User: How does a nanobody grip a helical surface where acids, lysines and histidines lie among hydrophobic side chains? The target is a metal-binding protein from Cyanophyceae, possibly one domain of it.

Target: MSKHILFICKSCNAKSEQEHTSDPSDGTKLLNQLQILHQTWPHQADLEIREVGCLWTCSSPCAVAFSAPDKATYLFTQVPATESAKALLKFGEHYLASNDGTIPWKHFPEALQSASIAKIPSV

Starting nanobody: QVQLQESGGGLVQAGGSLRLSCAASGNTEDINLMGWYRQAPGKEREFVAAILTTGRANYADSVKGRFTISRDNAKNTVYLQMNSLKPEDTAVYYCASLLEDYWGQGTQVTVSS

Expert: It has to balance packing against charge and hydrogen bonding. All structures and binding outcomes here are computed, not measured. Numbering is sequential along each chain, and changes are always in the binder.

User: Binder L98, in CDR3, grazes target T40, W41 and P42. With L to R at position 98, which way would binding move?

Expert: Downward, the prediction says. Arginine hydrogen-bonds to target T40, but binder D30 loses its bonds to target K90 and H94, which may outweigh that.

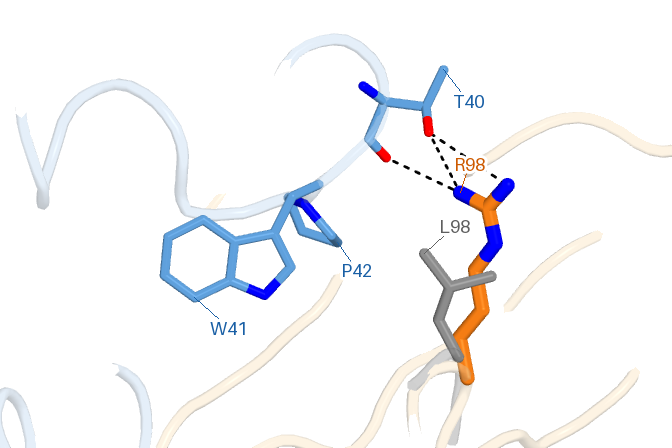
L to R at position 98, old side chain gray and new orange, beside target T40, W41 and P42 in blue. Each close-up shows one of several predicted models, with close polar atoms joined by dashes; the text counts only contacts that most of the models share.

User: Binder E100 rests against target K90, near E93. Does binding survive E to Y at position 100?

Expert: Yes, and predicted binding improves, making this the baseline. Tyrosine keeps the K90 contact and binder N32 reaches target A97, although binder D30 loses the same two bonds. Relief of repulsion from E93 is the likely reason.

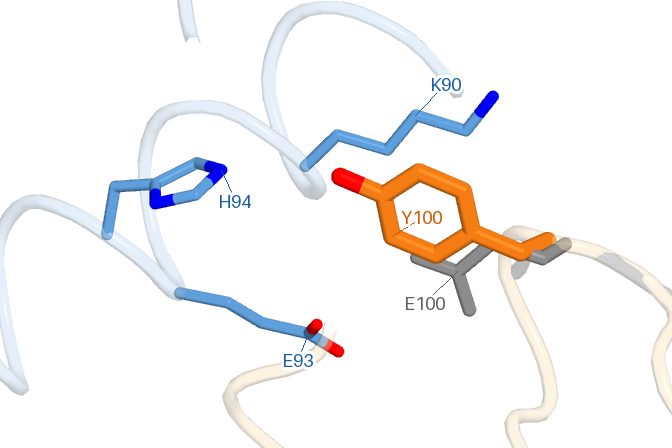
E to Y at position 100, with target K90, E93 and H94.

User: Binder T53 skims target A97, while binder L99 lies against target W41, L89, K90 and E93. What is the net effect of T to V at position 53 with L to I at 99?

Expert: Essentially none is predicted, so the baseline stays. Valine remains peripheral, and isoleucine meets target K86, L89 and K90, apparently an adequate hydrophobic substitute.

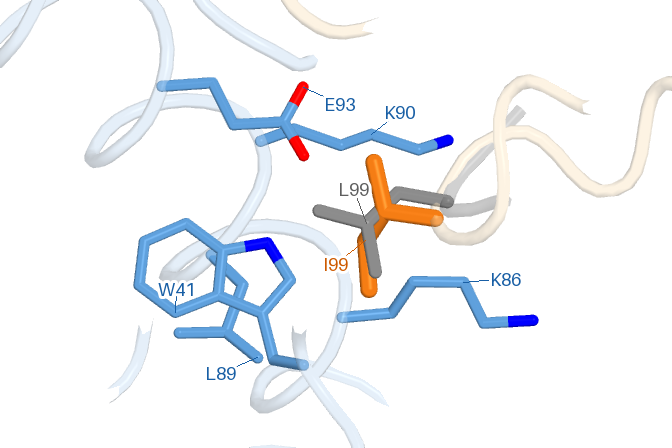
L to I at position 99, with target K86, L89 and K90.

User: Binder I51 hardly reaches target H43. Where would I to R at position 51 take binding?

Expert: Sharply downward, as modelled. Arginine makes equally little contact, so the interface doesn't explain it.

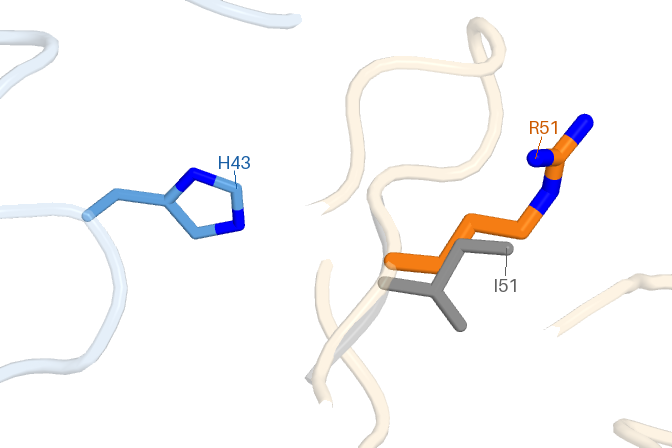
I to R at position 51, with target H43.

User: Does binding withstand L to E at position 99, replacing the leucine against target W41, L89, K90 and E93?

Expert: No, predicted binding weakens greatly, and no reliable placement emerges. A carboxylate probably suits neither the hydrophobic neighbours nor acidic E93.

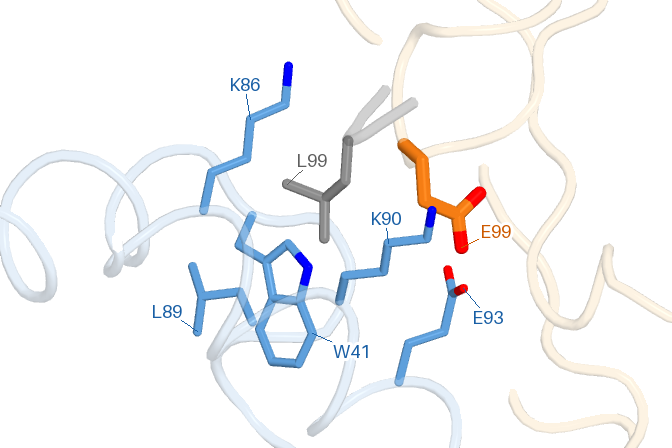
L to E at position 99, with target W41, L89 and E93.

User: Binder L33 touches target W41, P42, H43 and E93. What comes of L to V at position 33 with L to R at 99?

Expert: A large predicted loss, with the pose uncertain. Charge at 99 is again a suspect, though valine may contribute.

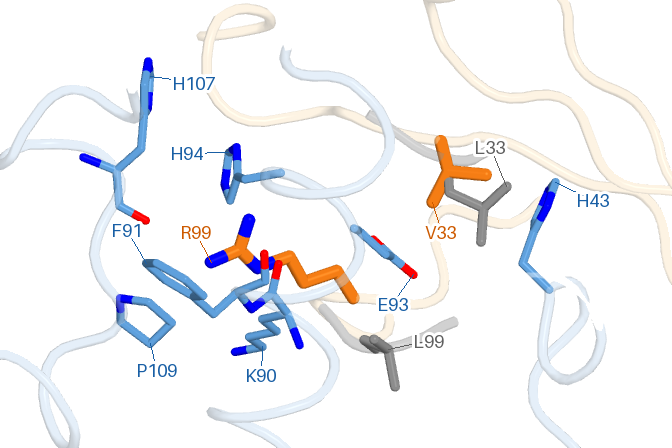
L to R at position 99 and L to V at 33, overlaid on the earlier pose near target H43, K90 and E93.

User: Binder T54 touches target A97, and binder L99 and Y100 share target K90. Which way would T to V at position 54, L to N at 99 and Y to W at 100 move binding?

Expert: Far downward in the prediction, without a dependable pose. Losing hydrophobic packing at 99 is plausible, but no change is isolated.

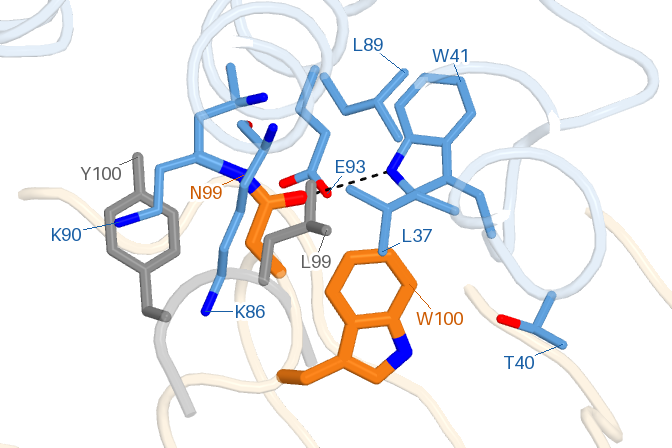
L to N at position 99 and Y to W at 100, with target W41, L89 and K90.

User: Binder N32 hydrogen-bonds to target H94, while binder L33 and L52 touch target H43. Does binding survive N to W at position 32 with L to I at both 33 and 52?

Expert: No, it is predicted to weaken severely, leaving contacts unresolved. Added bulk and altered branching may crowd the interface.

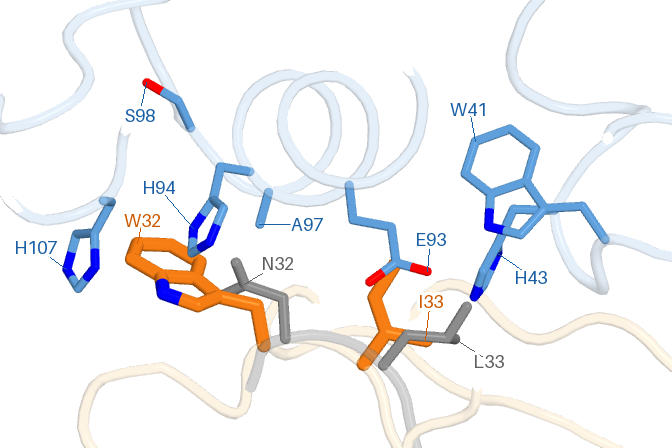
L to I at position 33 and N to W at 32, with target H43, E93 and H94.

User: Binder L33 and L98 border target P42, and binder Y100 meets target K90. What is the net effect of L to H at position 33, L to I at 98 and Y to F at 100?

Expert: A large computed loss. Histidine hydrogen-bonds to target E93, isoleucine contacts P42 and phenylalanine retains K90, so the contacts offer no clear explanation.

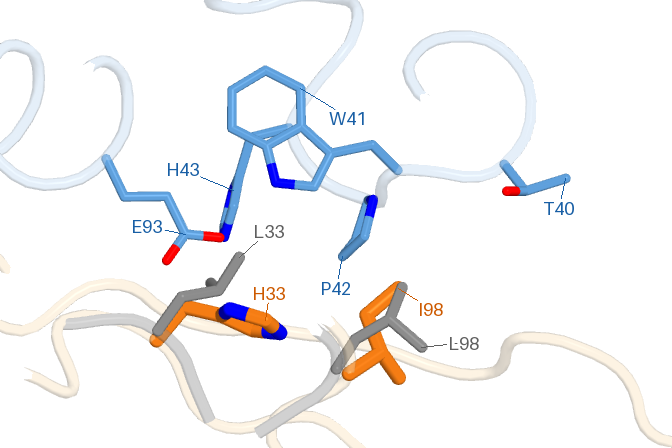
L to H at position 33 and L to I at 98, with target P42, H43 and E93.

User: Binder D30 hydrogen-bonds to target H107, and binder L99 occupies the target's W41 and L89 patch. Where would binding go with D to S at position 30 and L to W at 99?

Expert: Steeply down, by prediction. Serine loses that bond, while tryptophan reaches target L37 and K86 and hydrogen-bonds to E93. Despite its extra contacts, the ring may be too large.

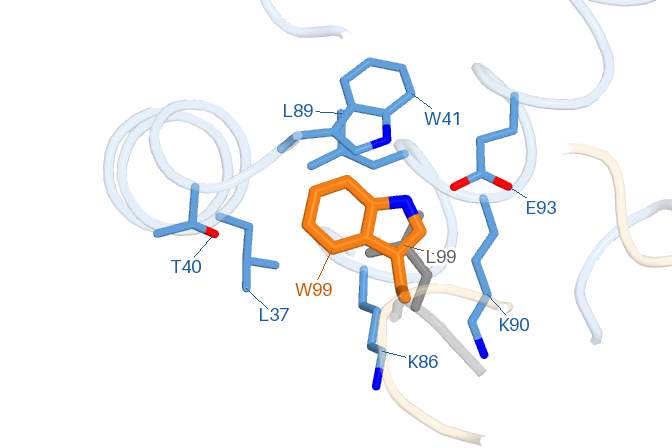
L to W at position 99, with target L37, W41 and E93.

User: Binder N32 touches target E93, H94 and A97, while binder L33 touches target W41, P42, H43 and E93. Does binding survive N to P at position 32 with L to N at 33?

Expert: Yes, and it is predicted to improve, so both enter the baseline. Proline sits against E93 and H94, asparagine hydrogen-bonds to H43 and E93, and binder Y100 and the D30 backbone bond to target H94. Better polar pairing and a stiffer CDR1 could both help.

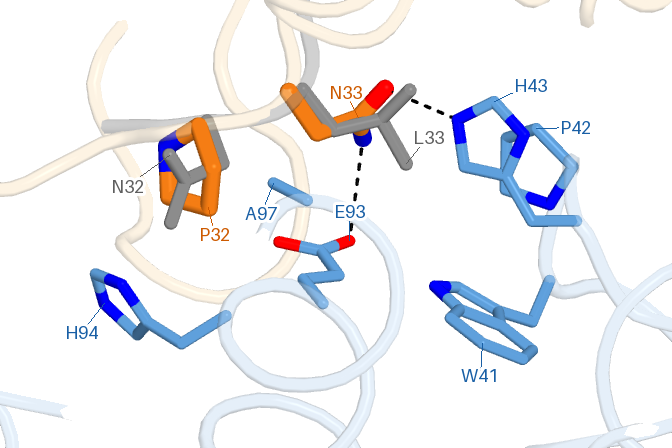
L to N at position 33 and N to P at 32, with target H43, E93 and H94.

User: Binder L52 contacts target H43 and L96, binder N58 bonds to target H43 and D46, and binder Y100 to target H94. What results from L to M at position 52, N to E at 58 and Y to H at 100?

Expert: A large predicted loss, with no trustworthy pose. An acid beside D46 may be responsible, though the changes are inseparable here.

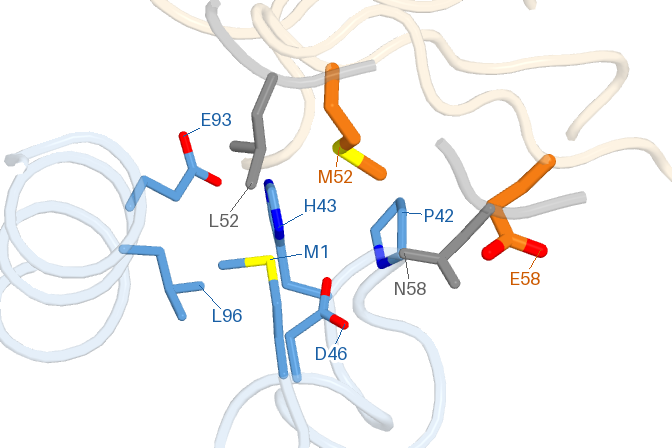
N to E at position 58 and L to M at 52, with target H43, D46 and L96.

User: Binder D30's backbone bonds to target H94, and binder R56 forms a salt bridge with target D46. Which way would D to Y at position 30 and R to Q at 56 move binding?

Expert: Probably nowhere: the prediction is flat and the baseline stays. Tyrosine leans on target H107 and glutamine on target M1 and D46, suggesting the bridge is dispensable.

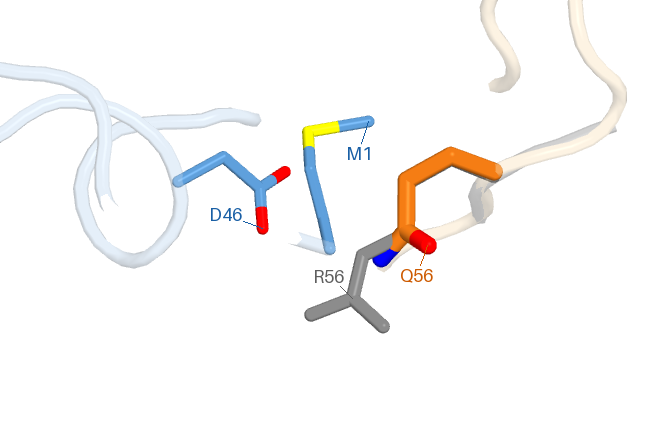
R to Q at position 56, with target M1 and D46.

User: Binder I31 has no lasting contact, binder N33 bonds to target H43 and E93, and binder T54 touches target A97. Does binding withstand I to L at position 31, N to S at 33 and T to S at 54?

Expert: Yes, predicted binding improves, and all three join the baseline. L31 still lacks a steady partner, S33 touches both neighbours but bonds only to H43, and S54 keeps A97. Binder L52 gains target E93 and binder L98 gains target P42, while binder D30 loses its backbone bond. Smaller side chains may allow closer seating.

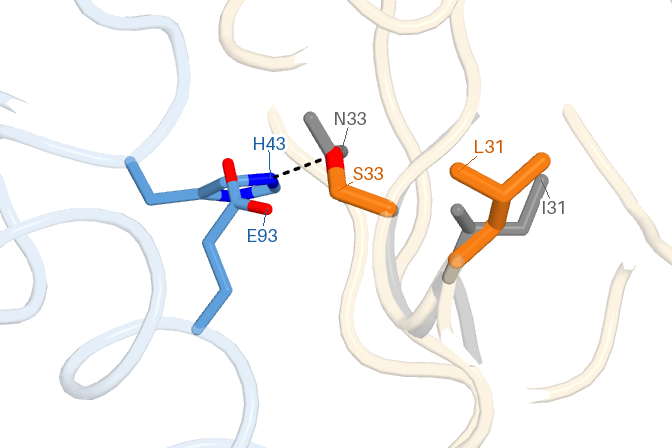
N to S at position 33 and I to L at 31, with target H43 and E93.

User: Binder D30 now bonds to target H107, and binder P32 touches target E93 and H94. What is the net effect of D to G at position 30 with P to A at 32?

Expert: Little is predicted, and neither is kept. Alanine preserves proline's contacts, glycine's backbone bonds to H94, and binder E29 picks up H107, perhaps compensating.

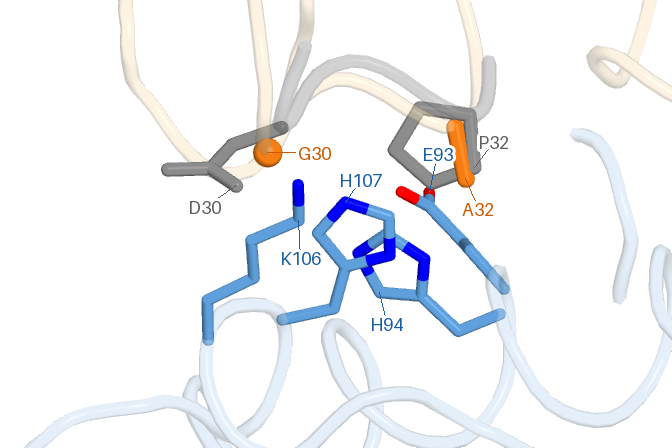
P to A at position 32 and D to G at 30, with target E93, H94 and H107.

User: Binder S33 bonds to target H43, and binder L99's patch now includes target K86. Where would S to V at position 33 with L to I at 99 take binding?

Expert: Downward, as computed. The H43 bond and K86 contact disappear, and binder L52, S54 and L98 lose packing. Since isoleucine is tolerated in an earlier variant, valine is the likelier cause.

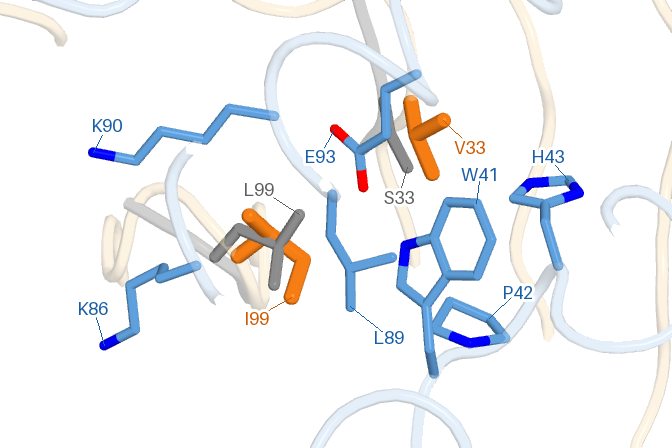
L to I at position 99 and S to V at 33, with target H43, K86 and E93.

User: Binder R56 pairs with target D46, and binder Y100 rests on target K90. Does binding survive R to S at position 56 with Y to Q at 100?

Expert: Yes, roughly intact in the prediction, and the baseline stays. Both new residues only brush the target, suggesting neither the salt bridge nor the ring is essential.

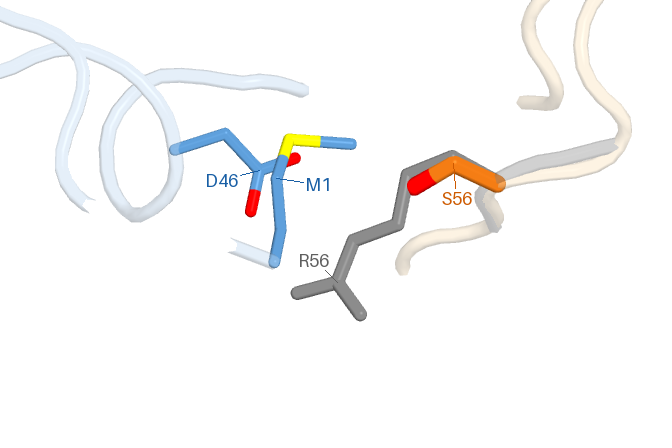
R to S at position 56, with target M1 and D46.

User: Binder L98 contacts target P42. What does L to Y at position 98 do overall?

Expert: No net effect is predicted, so leucine stays. Tyrosine lies along target T40, W41 and P42 and hydrogen-bonds to T40, without evident benefit.

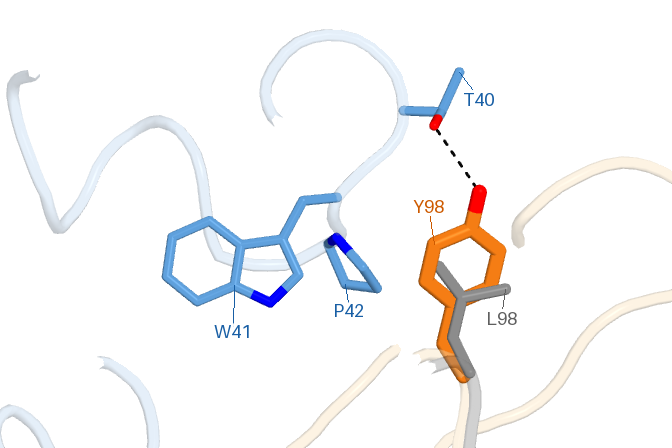
L to Y at position 98, with target T40, W41 and P42.

User: Binder R56 touches target M1 and D46, and binder L99 touches target W41, K86, L89, K90 and E93. Which way would R to N at position 56 with L to M at 99 move binding?

Expert: It is expected to stay flat, and neither is kept. Asparagine hydrogen-bonds to D46, and methionine retains W41, L89 and E93, apparently enough packing.

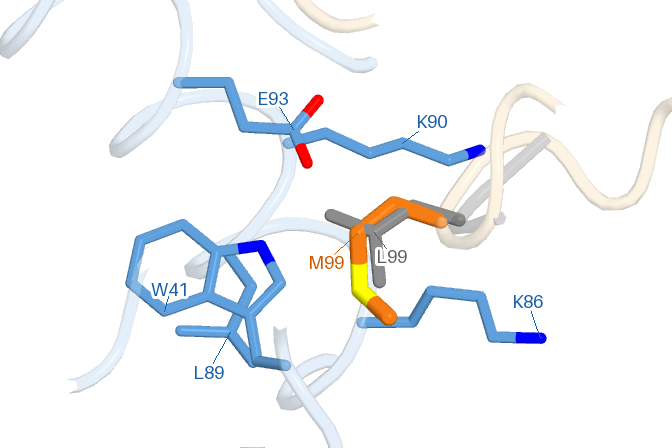
L to M at position 99, with target W41, L89 and E93.

User: Which design comes out best, and what does this target want?

Expert: The design carrying L31, P32, S33, S54 and Y100 is predicted to bind far better than the start, with a confidently modelled interface.

Final nanobody: QVQLQESGGGLVQAGGSLRLSCAASGNTEDLPSMGWYRQAPGKEREFVAAILTSGRANYADSVKGRFTISRDNAKNTVYLQMNSLKPEDTAVYYCASLLYDYWGQGTQVTVSS

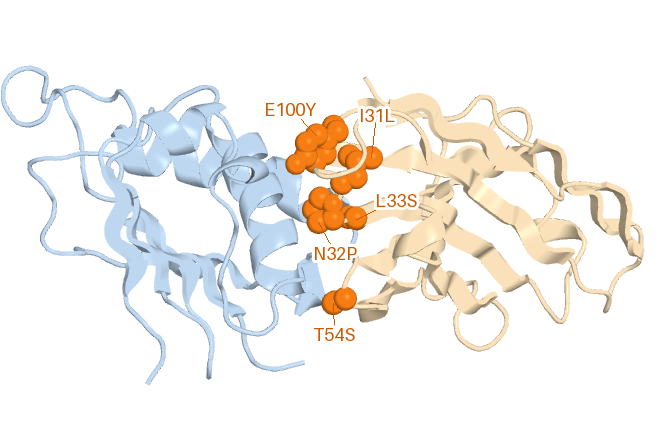
The final complex, target pale blue and binder pale orange, with changed side chains as orange spheres.

The predictions favor a medium-sized hydrophobic residue at binder position 99, against target W41 and L89. They favor a small polar residue at 33 that bonds to target H43, and a compact one at 32 against target E93 and H94, though this evidence comes from combined changes. At 100, they favor neutral tyrosine over an acid near target E93, with glutamine also tolerated.

Binder F47 and A50 cover target P42, binder L52 meets target L96, and binder N58 bonds to target H43 and D46, though none is tested alone. Positions 30 and 56 appear more forgiving. The predictions argue against arginine at 51 or 98, glutamate at 99 and, less directly, other charged, polar or very bulky residues at 99.